# A Nanobody on an ABM Domain: What Each Substitution Does at the Interface

The target is a bacterial ABM domain-containing protein, and its binding site poses a mixed chemical problem: greasy patches on its helices sit among acidic side chains. A binder has to cover the greasy parts without leaving charges poorly matched. All structures and binding outcomes in this document are computational predictions, not experimental measurements.

Target sequence: MFVHMSIHSPRDAFRDHLRDSMHRFGGALENVDGFIDGGVFEDEKTGQLIGMCRWRSRQDMEENIHVAAEAVQHDDFDRWEYNPPTSFLLEEK

On the target, helical residues F25, M61, I65, A69, V72 and F77 offer the greasy surface, with acidic E62, E63, E70 and D78 close by. Strand residues H4, S6, S87 and L89 and the loop prolines P84 and P85 line the rest.

The binder is a nanobody whose three CDR loops, helped by framework residues, cover this surface. Numbering is sequential along each chain.

Starting design: DVQLVESGGGLVQPGGSLRLSCAASESISPSGFLAWYRQGPGEQRELVAVITARGKTHYADSVKGRFTISRDNAKNMVYLLMSNLRPEDTAVYYCNRLMYSPWGQGTQVTVSS

In silico complex, binder last:
């Protein structure tokens, strides 16, 4: 199992824009082969938004994640976030 | 933080070729995605090409067969070889890592007779 995870720091005025974008990212993958599931979470302590996408393998993610990148290609992340998101590529051990 | 700097743009005639370069300020993990985007006059920024950590490539339909993305991890470089250029390829071209917000200044490509 392989996980793509991202941590986003939304500006208050744009929290809903960013959350919607993160849902469109995961939604674009719903019927992609090798995609297991995804979710958008909020850290109750910090207010950060966390996206998680689970994949059957690293190869499945690498072959198909561009579908999600295309779904959010027009979004104005510079305007919506305080900083670049922190991203993780995680292999189950 | 890794800084990405685009170069290699210029004025070229239709049918011509250019090679864009993206220099990283420090080593980028081989597991990271790298991409080229472009923004034409009055248009939204659009994804042009993606290269995965293992070298798998993906292209927007509008550039398929004409553009080639590649990476050289030893030199911390990403390239976009653009062939058979058309006026509609006129744009500022940006390189970026997957899901990062900050954009560099980009490099201007102008395709005009």
């Amino acid at each position: 199992m392989f996980v793509h995870m991202s941590i986003h720091s939304p500006r208050d005025a744009f929290r809903d824009h960013l959350r919607d974008s993160m849902h469109r990212f995961g939604g674009a993958l719903e019927n992609v082969d090798g995609f297991i599931d995804g979710g958008v979470f909020e850290d109750e302590k910090t207010g950060q938004l966390i996206g998680m996408c689970r994949w059957r393998s690293r190869q499945d993610m690498e072959e198909n994640i561009h579908v999600a990148a295309e779904a959010v290609q027009h979004d104005d992340f510079d305007r919506w976030e305080y900083n670049p998101p922190t991203s993780f590529l995680l292999e189950e051990k | 933080d890794v800084q990405l700097v685009e170069s290699g743009g210029g004025l070229v005639q239709p049918g011509g070729s250019l090679r864009l370069s993206c220099a990283a300020s420090e080593s980028i993990s081989p597991s990271g995605f790298l991409a080229w985007y472009r923004q034409g006059p009055g248009e939204q920024r659009e994804l042009v090409a993606v290269i995965t950590a293992r070298g798998k490539t993906h292209y927007a339909d509008s550039v398929k067969g004409r553009f080639t993305i590649s990476r050289d991890n030893a030199k911390n470089m990403v390239y976009l070889l653009m062939s058979n250029l058309r006026p509609e390829d006129t744009a500022v071209y940006y390189c970026n890592r997957l899901m990062y917000s900050p954009w560099g200044q980009g490099t201007q490509v102008t395709v005009s007779s």

In the starting design, the binder's F33 (CDR1) packs against the target's M61, E62 and I65. In CDR2, H58 hydrogen-bonds to H66 and to the backbone of E62, while K56 lies against E63. Framework residue L47 covers A69, E70 and Q73, and P102 (CDR3) meets P84.

## 1. S31R and F33W

This candidate carries two CDR1 substitutions, S31R and F33W. It ranks far lower than the starting design, which stays the best design so far. Originally S31 only grazes L89, while F33 packs against M61, E62 and I65. The model cannot place either new side chain reliably. The added bulk of arginine and tryptophan may be hard to fit, but the pair cannot be separated.

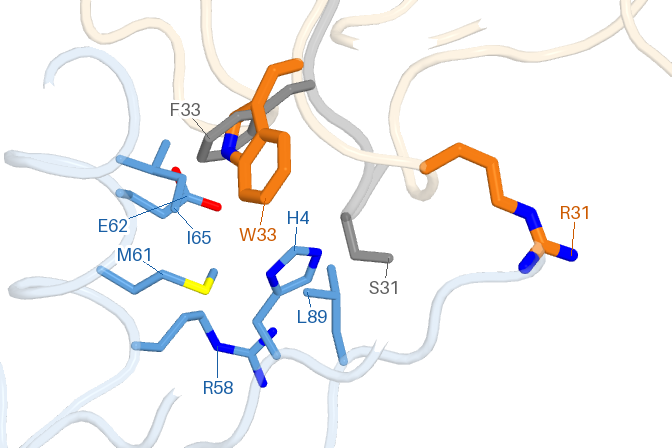
Close-up of S31R and F33W, old side chains gray, new ones orange and target residues blue, including M61, E62, I65 and L89. These views use one predicted model apiece and draw its polar contacts as dashes; the discussion ignores those that don't recur across predictions.

## 2. S101N

The single substitution here is S101N, in CDR3. The candidate ranks about level with the starting design, which is kept. S101 makes only slight contact with P84; N101 packs against it, and neighboring Y100 gains contacts with H8 and F77. These extra contacts bring no predicted benefit, and nothing in them explains why.

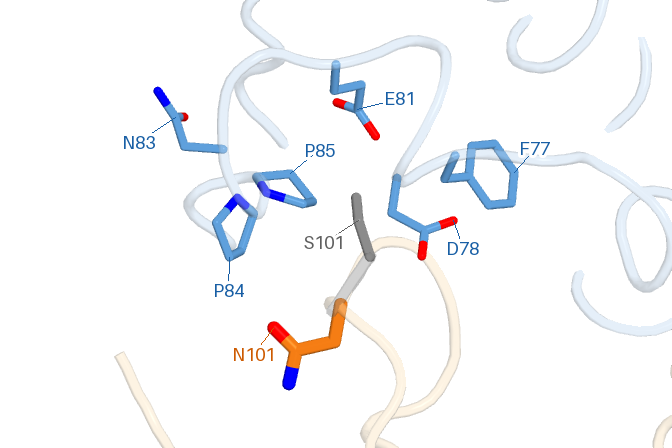
Close-up of S101N with target residues including F77, D78, P84 and P85.

## 3. S31N, L98I and S101R

Three substitutions arrive together: S31N in CDR1, and L98I and S101R in CDR3. The candidate is predicted to bind far more weakly, so the starting design is still the reference. Before the change, S31 grazes L89, L98 lightly touches I65 and A69, and S101 touches P84. None of the replacements has a dependable modelled position, so the contacts cannot say which one does the harm.

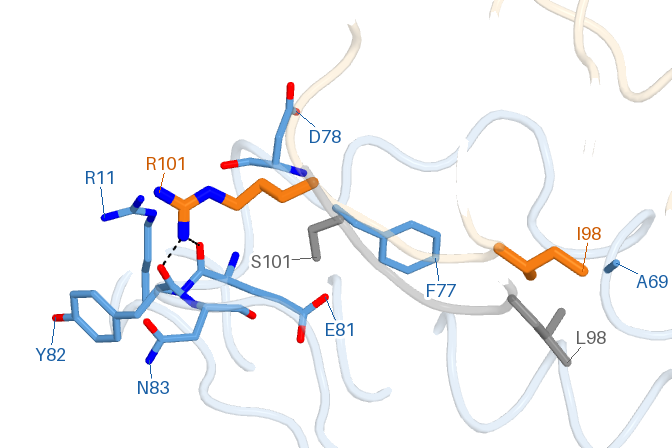
Close-up of L98I and S101R with target residues including A69, F77, D78 and E81.

## 4. T52K and H58D

Both substitutions, T52K and H58D, fall in CDR2. This candidate ranks far lower, and the starting design is retained. T52 packs against E62; H58 packs against E63 and H66 and hydrogen-bonds to H66 and to the backbone of E62. Neither new side chain is placed with confidence. One likely contributor is charge: D58 puts an acid where the target's E62 and E63 are already negative.

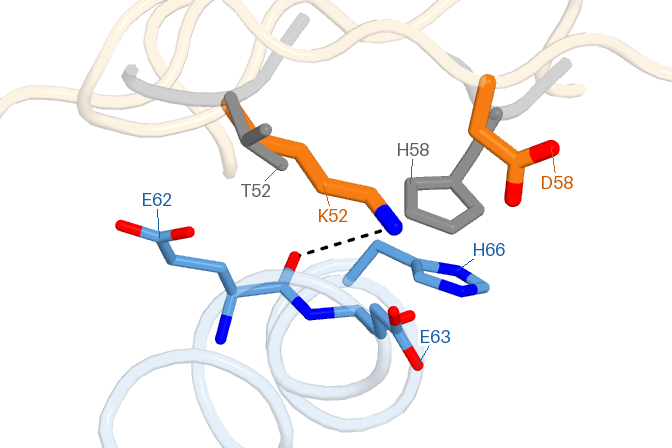
Close-up of T52K and H58D with target residues E62, E63 and H66.

## 5. S31L

One CDR1 substitution, S31L, makes this candidate. It is predicted to bind more tightly and becomes the best design so far. Oddly, L31 has no steady contact with the target, whereas S31 at least grazes L89. The visible changes are in CDR2: R54 leaves E62 to pack against and hydrogen-bond to Q59, and the H58 side chain now reaches the backbone of E63. Leucine's own contacts do not explain the gain.

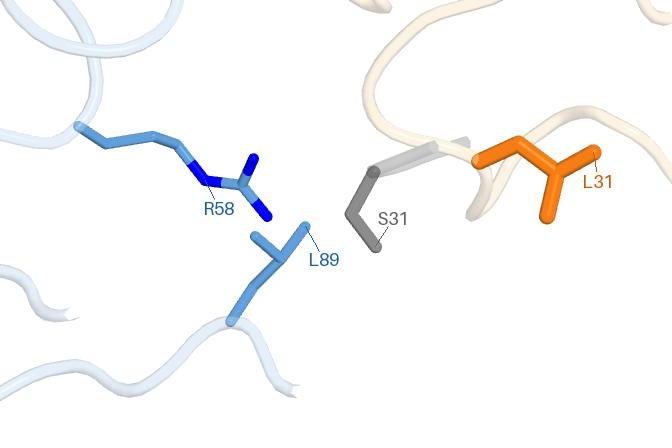
Close-up of S31L with target residues R58 and L89.

## 6. H58T, L98A and Y100L

With L31 in place, this candidate combines H58T in CDR2 with L98A and Y100L in CDR3. It ranks lower, and the S31L design is kept. T58 only brushes H66, giving up the hydrogen bonds of H58 and its packing on E63. A98 keeps A69 but loses I65. L100 still packs against H4 but drops P85, S87 and the hydrogen bond to H4. The whole pose shifts, and R45 loses its salt bridge with D78. Lost polar contacts probably matter, though three substitutions share the blame.

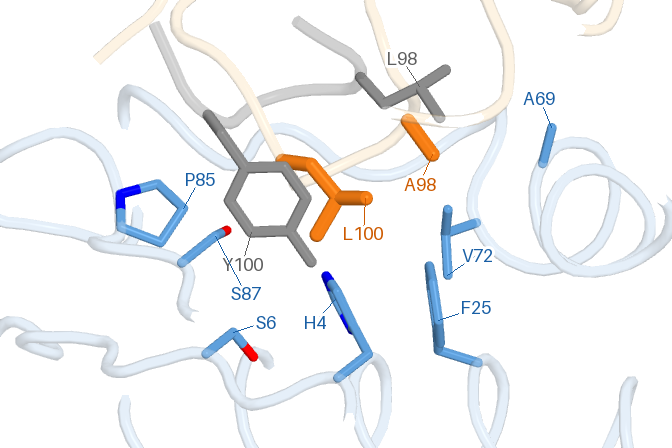
Close-up of L98A and Y100L with target residues including H4, A69, P85 and S87.

## 7. M99S and S101W

Two CDR3 substitutions, M99S and S101W, are made on the S31L design. The candidate ranks higher and is the new best design so far. M99 packs against F25, V72 and F77, and S99 keeps only light touches in that area. W101 packs against F77, D78, E81, Y82, N83 and P84 and hydrogen-bonds to E81. The broad aromatic surface plausibly drives the improvement, although neither substitution is tested alone. There are costs: R45 loses its salt bridge with D78, and R54 now sits near the target's like-charged R58.

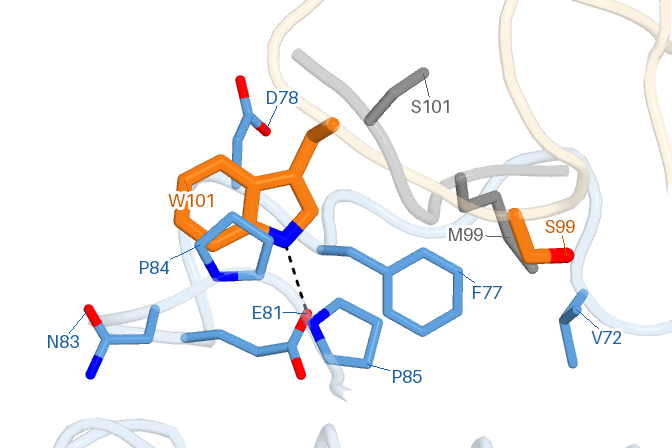
Close-up of M99S and S101W, the old binder laid onto the new pose, with target residues including F77, D78, E81 and P84.

## 8. F33Y, R54W and Y100W

This candidate changes one residue in each CDR: F33Y, R54W and Y100W. It is predicted to bind far more weakly, so the M99S and S101W design stands. F33 packs against M61, I65 and L89, R54 against the target's R58 and E62, and Y100 against P84 and P85. All three replacements are aromatic, yet none settles into a credible position. Aromatic character alone is evidently not enough, but the culprit stays hidden.

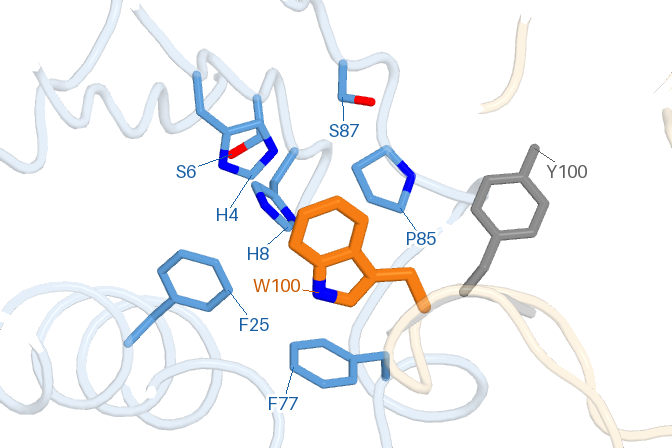
Close-up of Y100W with target residues including H4, F25, F77 and P85.

## 9. Y100G

Y100G, in CDR3, is tested alone. The candidate ranks far lower and is not carried forward. Y100 packs against P84 and P85, while G100 has no steady contact with the target. Here the effect belongs to one position, and the likely reason is simple: glycine has no ring to lay against the prolines.

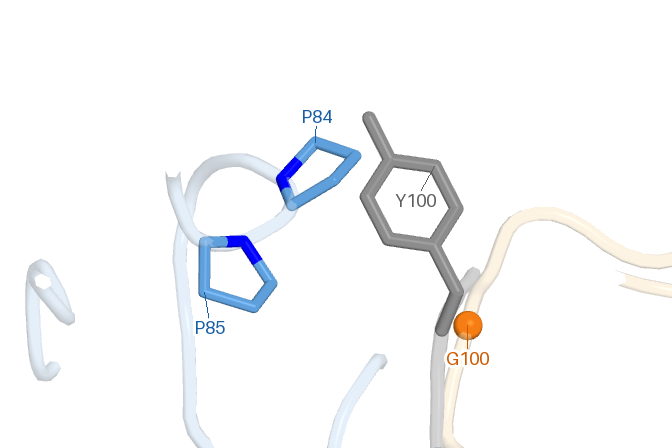
Close-up of Y100G with target residues P84 and P85.

## 10. F33W, K56D and H58N

F33W in CDR1 is joined by K56D and H58N in CDR2. The candidate ranks far lower, leaving the best design so far unchanged. F33 packs against M61, I65 and L89, K56 against E63, and H58 contacts E62, E63 and H66. No replacement is modelled reliably. K56D swaps a positive charge beside E63 for a negative one, a probable source of repulsion, but its share of the loss is unknown.

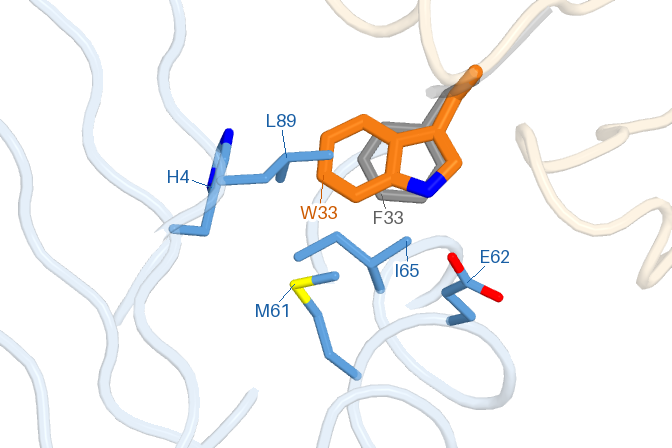
Close-up of F33W with target residues including M61, E62, I65 and L89.

## 11. L31D

L31D revisits CDR1 on its own. The candidate ranks about the same as the best design so far, which is kept. L31 has no steady target contact in this design, and D31 merely grazes L89. With so little contact on either side of the change, a near-neutral result is unsurprising.

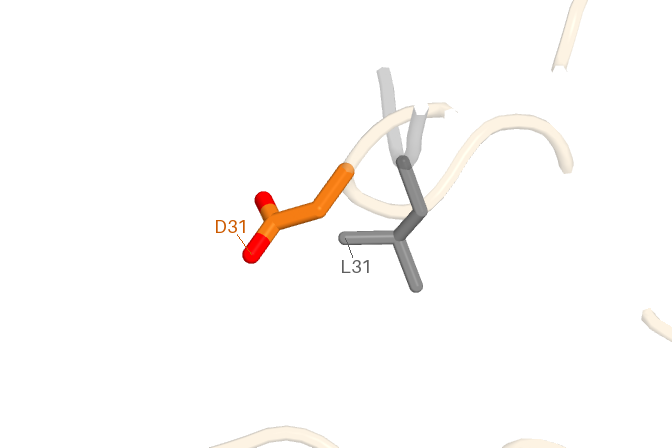
Close-up of L31D, with no target residue close enough to be drawn.

## 12. H58T, R97F and W101V

H58T in CDR2 is combined with R97F and W101V in CDR3. The candidate is predicted to bind more tightly and takes over as the best design so far. On paper it gives up a lot: T58 only brushes H66, and V101 keeps just a light touch on P84 in place of tryptophan's wide contact. Residue 97 has no steady target contact before or after. But the pose shifts, bringing L31 against H4 and I65 and F33 against H66. Packing leucine against I65 may help; which substitution allows it is unclear.

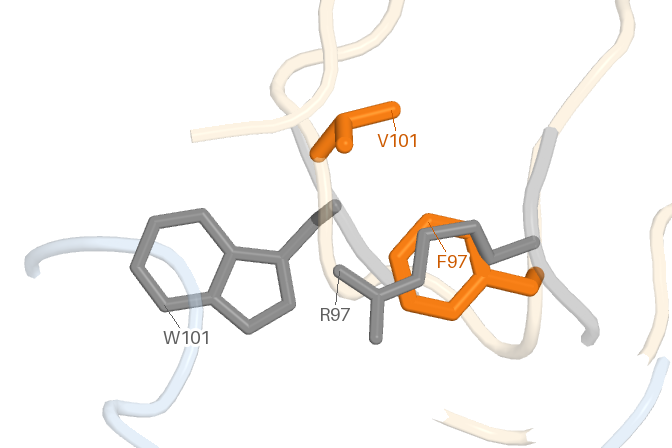
Close-up of R97F and W101V, the old binder laid onto the new pose, with no target residue close enough to be drawn.

## 13. F33S and Y100W

F33S in CDR1 and Y100W in CDR3 form this candidate. It ranks far lower, and the previous design is retained. F33 packs against I65 and H66; Y100 packs against H4, P85 and S87 and hydrogen-bonds to H4. Neither new side chain has a trustworthy placement. Serine is too small and polar to replace phenylalanine's greasy contact, which probably contributes, but Y100W changes at the same time.

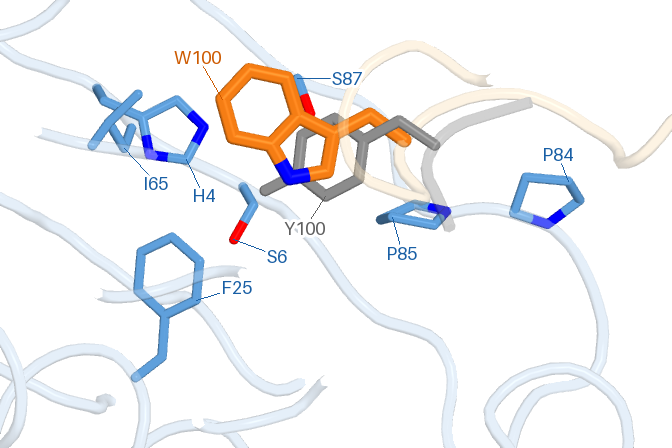
Close-up of Y100W with target residues including H4, P84, P85 and S87.

## 14. A53G and T58H

Both substitutions, A53G and T58H, are in CDR2. The candidate ranks lower, so A53 and T58 stay. H58 regains its hydrogen bonds to H66 and to the backbone of E62 and packs against E63 and H66. Meanwhile L31 leaves H4 and I65 for S87 and L89, and F33 trades H66 for M61. The recovered polar contacts do not make up for whatever is lost, and this pair cannot show which substitution is responsible.

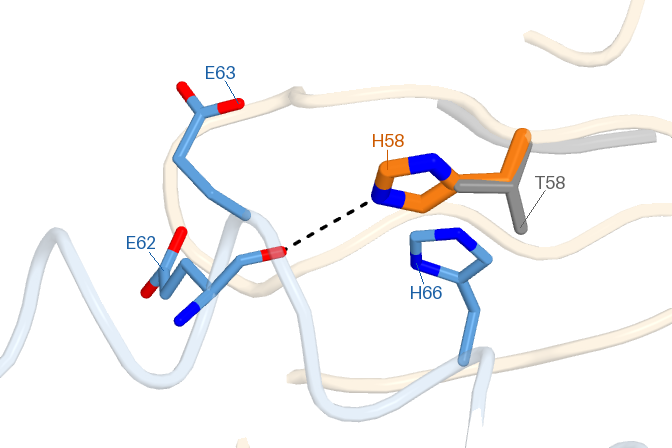
Close-up of T58H, the old binder laid onto the new pose, with target residues E62, E63 and H66.

## 15. F33M, T58H and V101W

F33M, T58H and V101W touch all three CDRs. This candidate is predicted to bind far more weakly and is set aside. M33 packs against I65 and A69, H58 recovers its hydrogen bonds, and W101 packs against P84 alone. The pose shifts again, costing L31 its contacts with H4 and I65 and R45 its salt bridge with D78. Losing that charge pairing may hurt, but the three substitutions cannot be told apart.

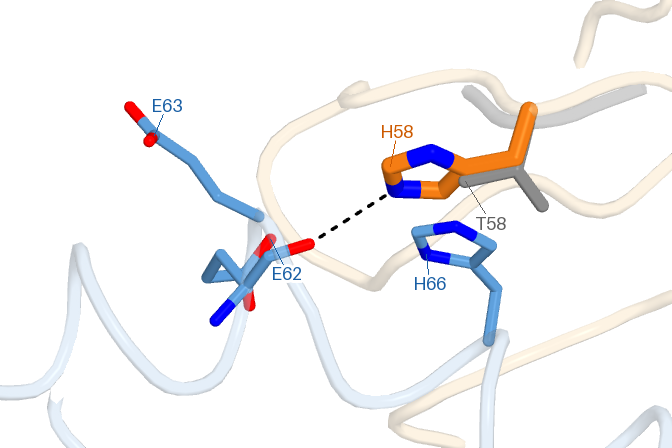
Close-up of T58H, the old binder laid onto the new pose, with target residues E62, E63 and H66.

## 16. A53G

A53G now stands alone in CDR2. The candidate ranks far lower, and alanine is kept. A53 only grazes E63, and G53 has no steady contact, so the direct loss is tiny. The larger changes are nearby: L31 loses I65, and F33 and V50 both lose H66. The substitution is clearly responsible for the predicted drop, but the contacts do not show how so small a change has so large an effect.

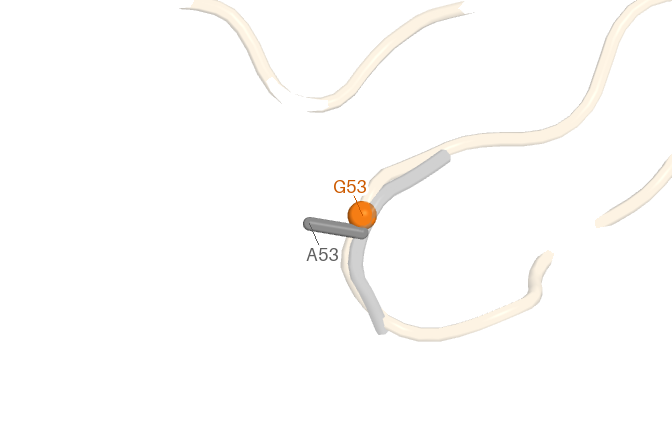
Close-up of A53G, the old binder laid onto the new pose, with no target residue close enough to be drawn.

## 17. L31D and V101W

L31D in CDR1 is paired with V101W in CDR3. The candidate ranks far lower, and the best design so far is unchanged. L31 packs against H4 and I65, whereas D31 packs against L89. W101 gains packing on P84, but the pose shifts, and R45 loses D78 while L47 loses Q73. A charged aspartate is a poor substitute for leucine beside I65, a likely part of the problem, with V101W as a possible partner in it.

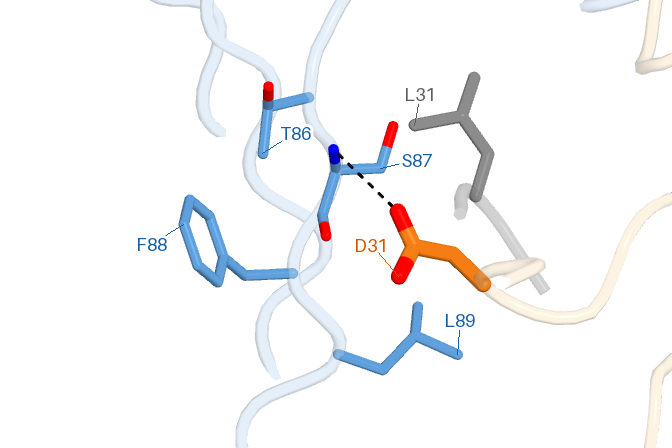
Close-up of L31D, the old binder laid onto the new pose, with target residues T86, S87, F88 and L89.

## The final design

The overall best is the twelfth candidate, which differs from the starting design by S31L, H58T, R97F, M99S and S101V. It is predicted to bind far more tightly than the start, through an interface modelled with confidence.

Final design: DVQLVESGGGLVQPGGSLRLSCAASESISPLGFLAWYRQGPGEQRELVAVITARGKTTYADSVKGRFTISRDNAKNMVYLLMSNLRPEDTAVYYCNFLSYVPWGQGTQVTVSS

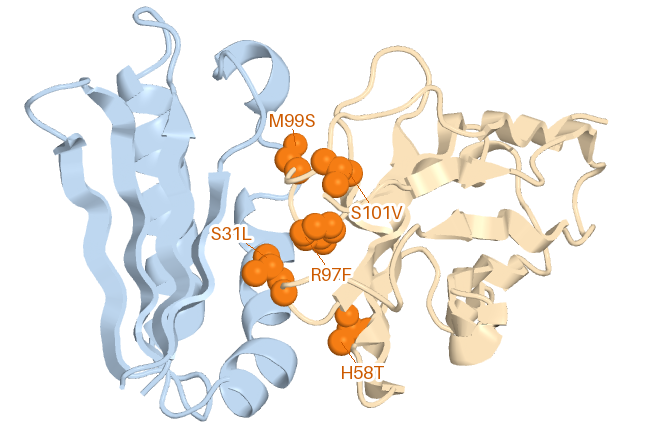
The whole final complex, target pale blue and binder pale orange, with side chains that differ from the start as orange spheres.

## What this target wants from a binder

The predictions favor a greasy CDR1 against the target's H4, I65 and H66. Leucine at 31 is predicted to help when introduced alone. Aspartate there is neutral while the leucine sits idle, but belongs to a much weaker candidate once the leucine is packed. Phenylalanine at 33 looks worth keeping: tryptophan, tyrosine, serine and methionine all appear in far lower-ranked candidates, though always with other substitutions.

In CDR3, Y100 is the clearest anchor. Removing its ring is costly by itself, and leucine and tryptophan appear only in losing combinations. In the final design it serves H4, P85 and S87. L98, against F25 and A69, is best left alone, on weaker evidence. Position 101 depends on its surroundings: tryptophan arrives with one gain, valine replaces it with another, and restoring tryptophan accompanies two large losses.

In CDR2, the predictions favor keeping A53, even though it hardly touches the target. Position 58 is unsettled, since threonine appears in both a weaker and a stronger candidate, and histidine's richer contacts do not rescue the later designs that regain it. New acids facing E62 and E63 are best avoided; both candidates that add them fall far behind, though never through that change alone. In the framework, L47 covers A69, E70 and Q73, and R45 pairs with D78. Neither is substituted here, so their importance is inferred from contacts only.

The broadest lesson is that contact lists can mislead. Several candidates gain contacts without ranking higher, so the predictions favor protecting the overall pose before adding new contacts.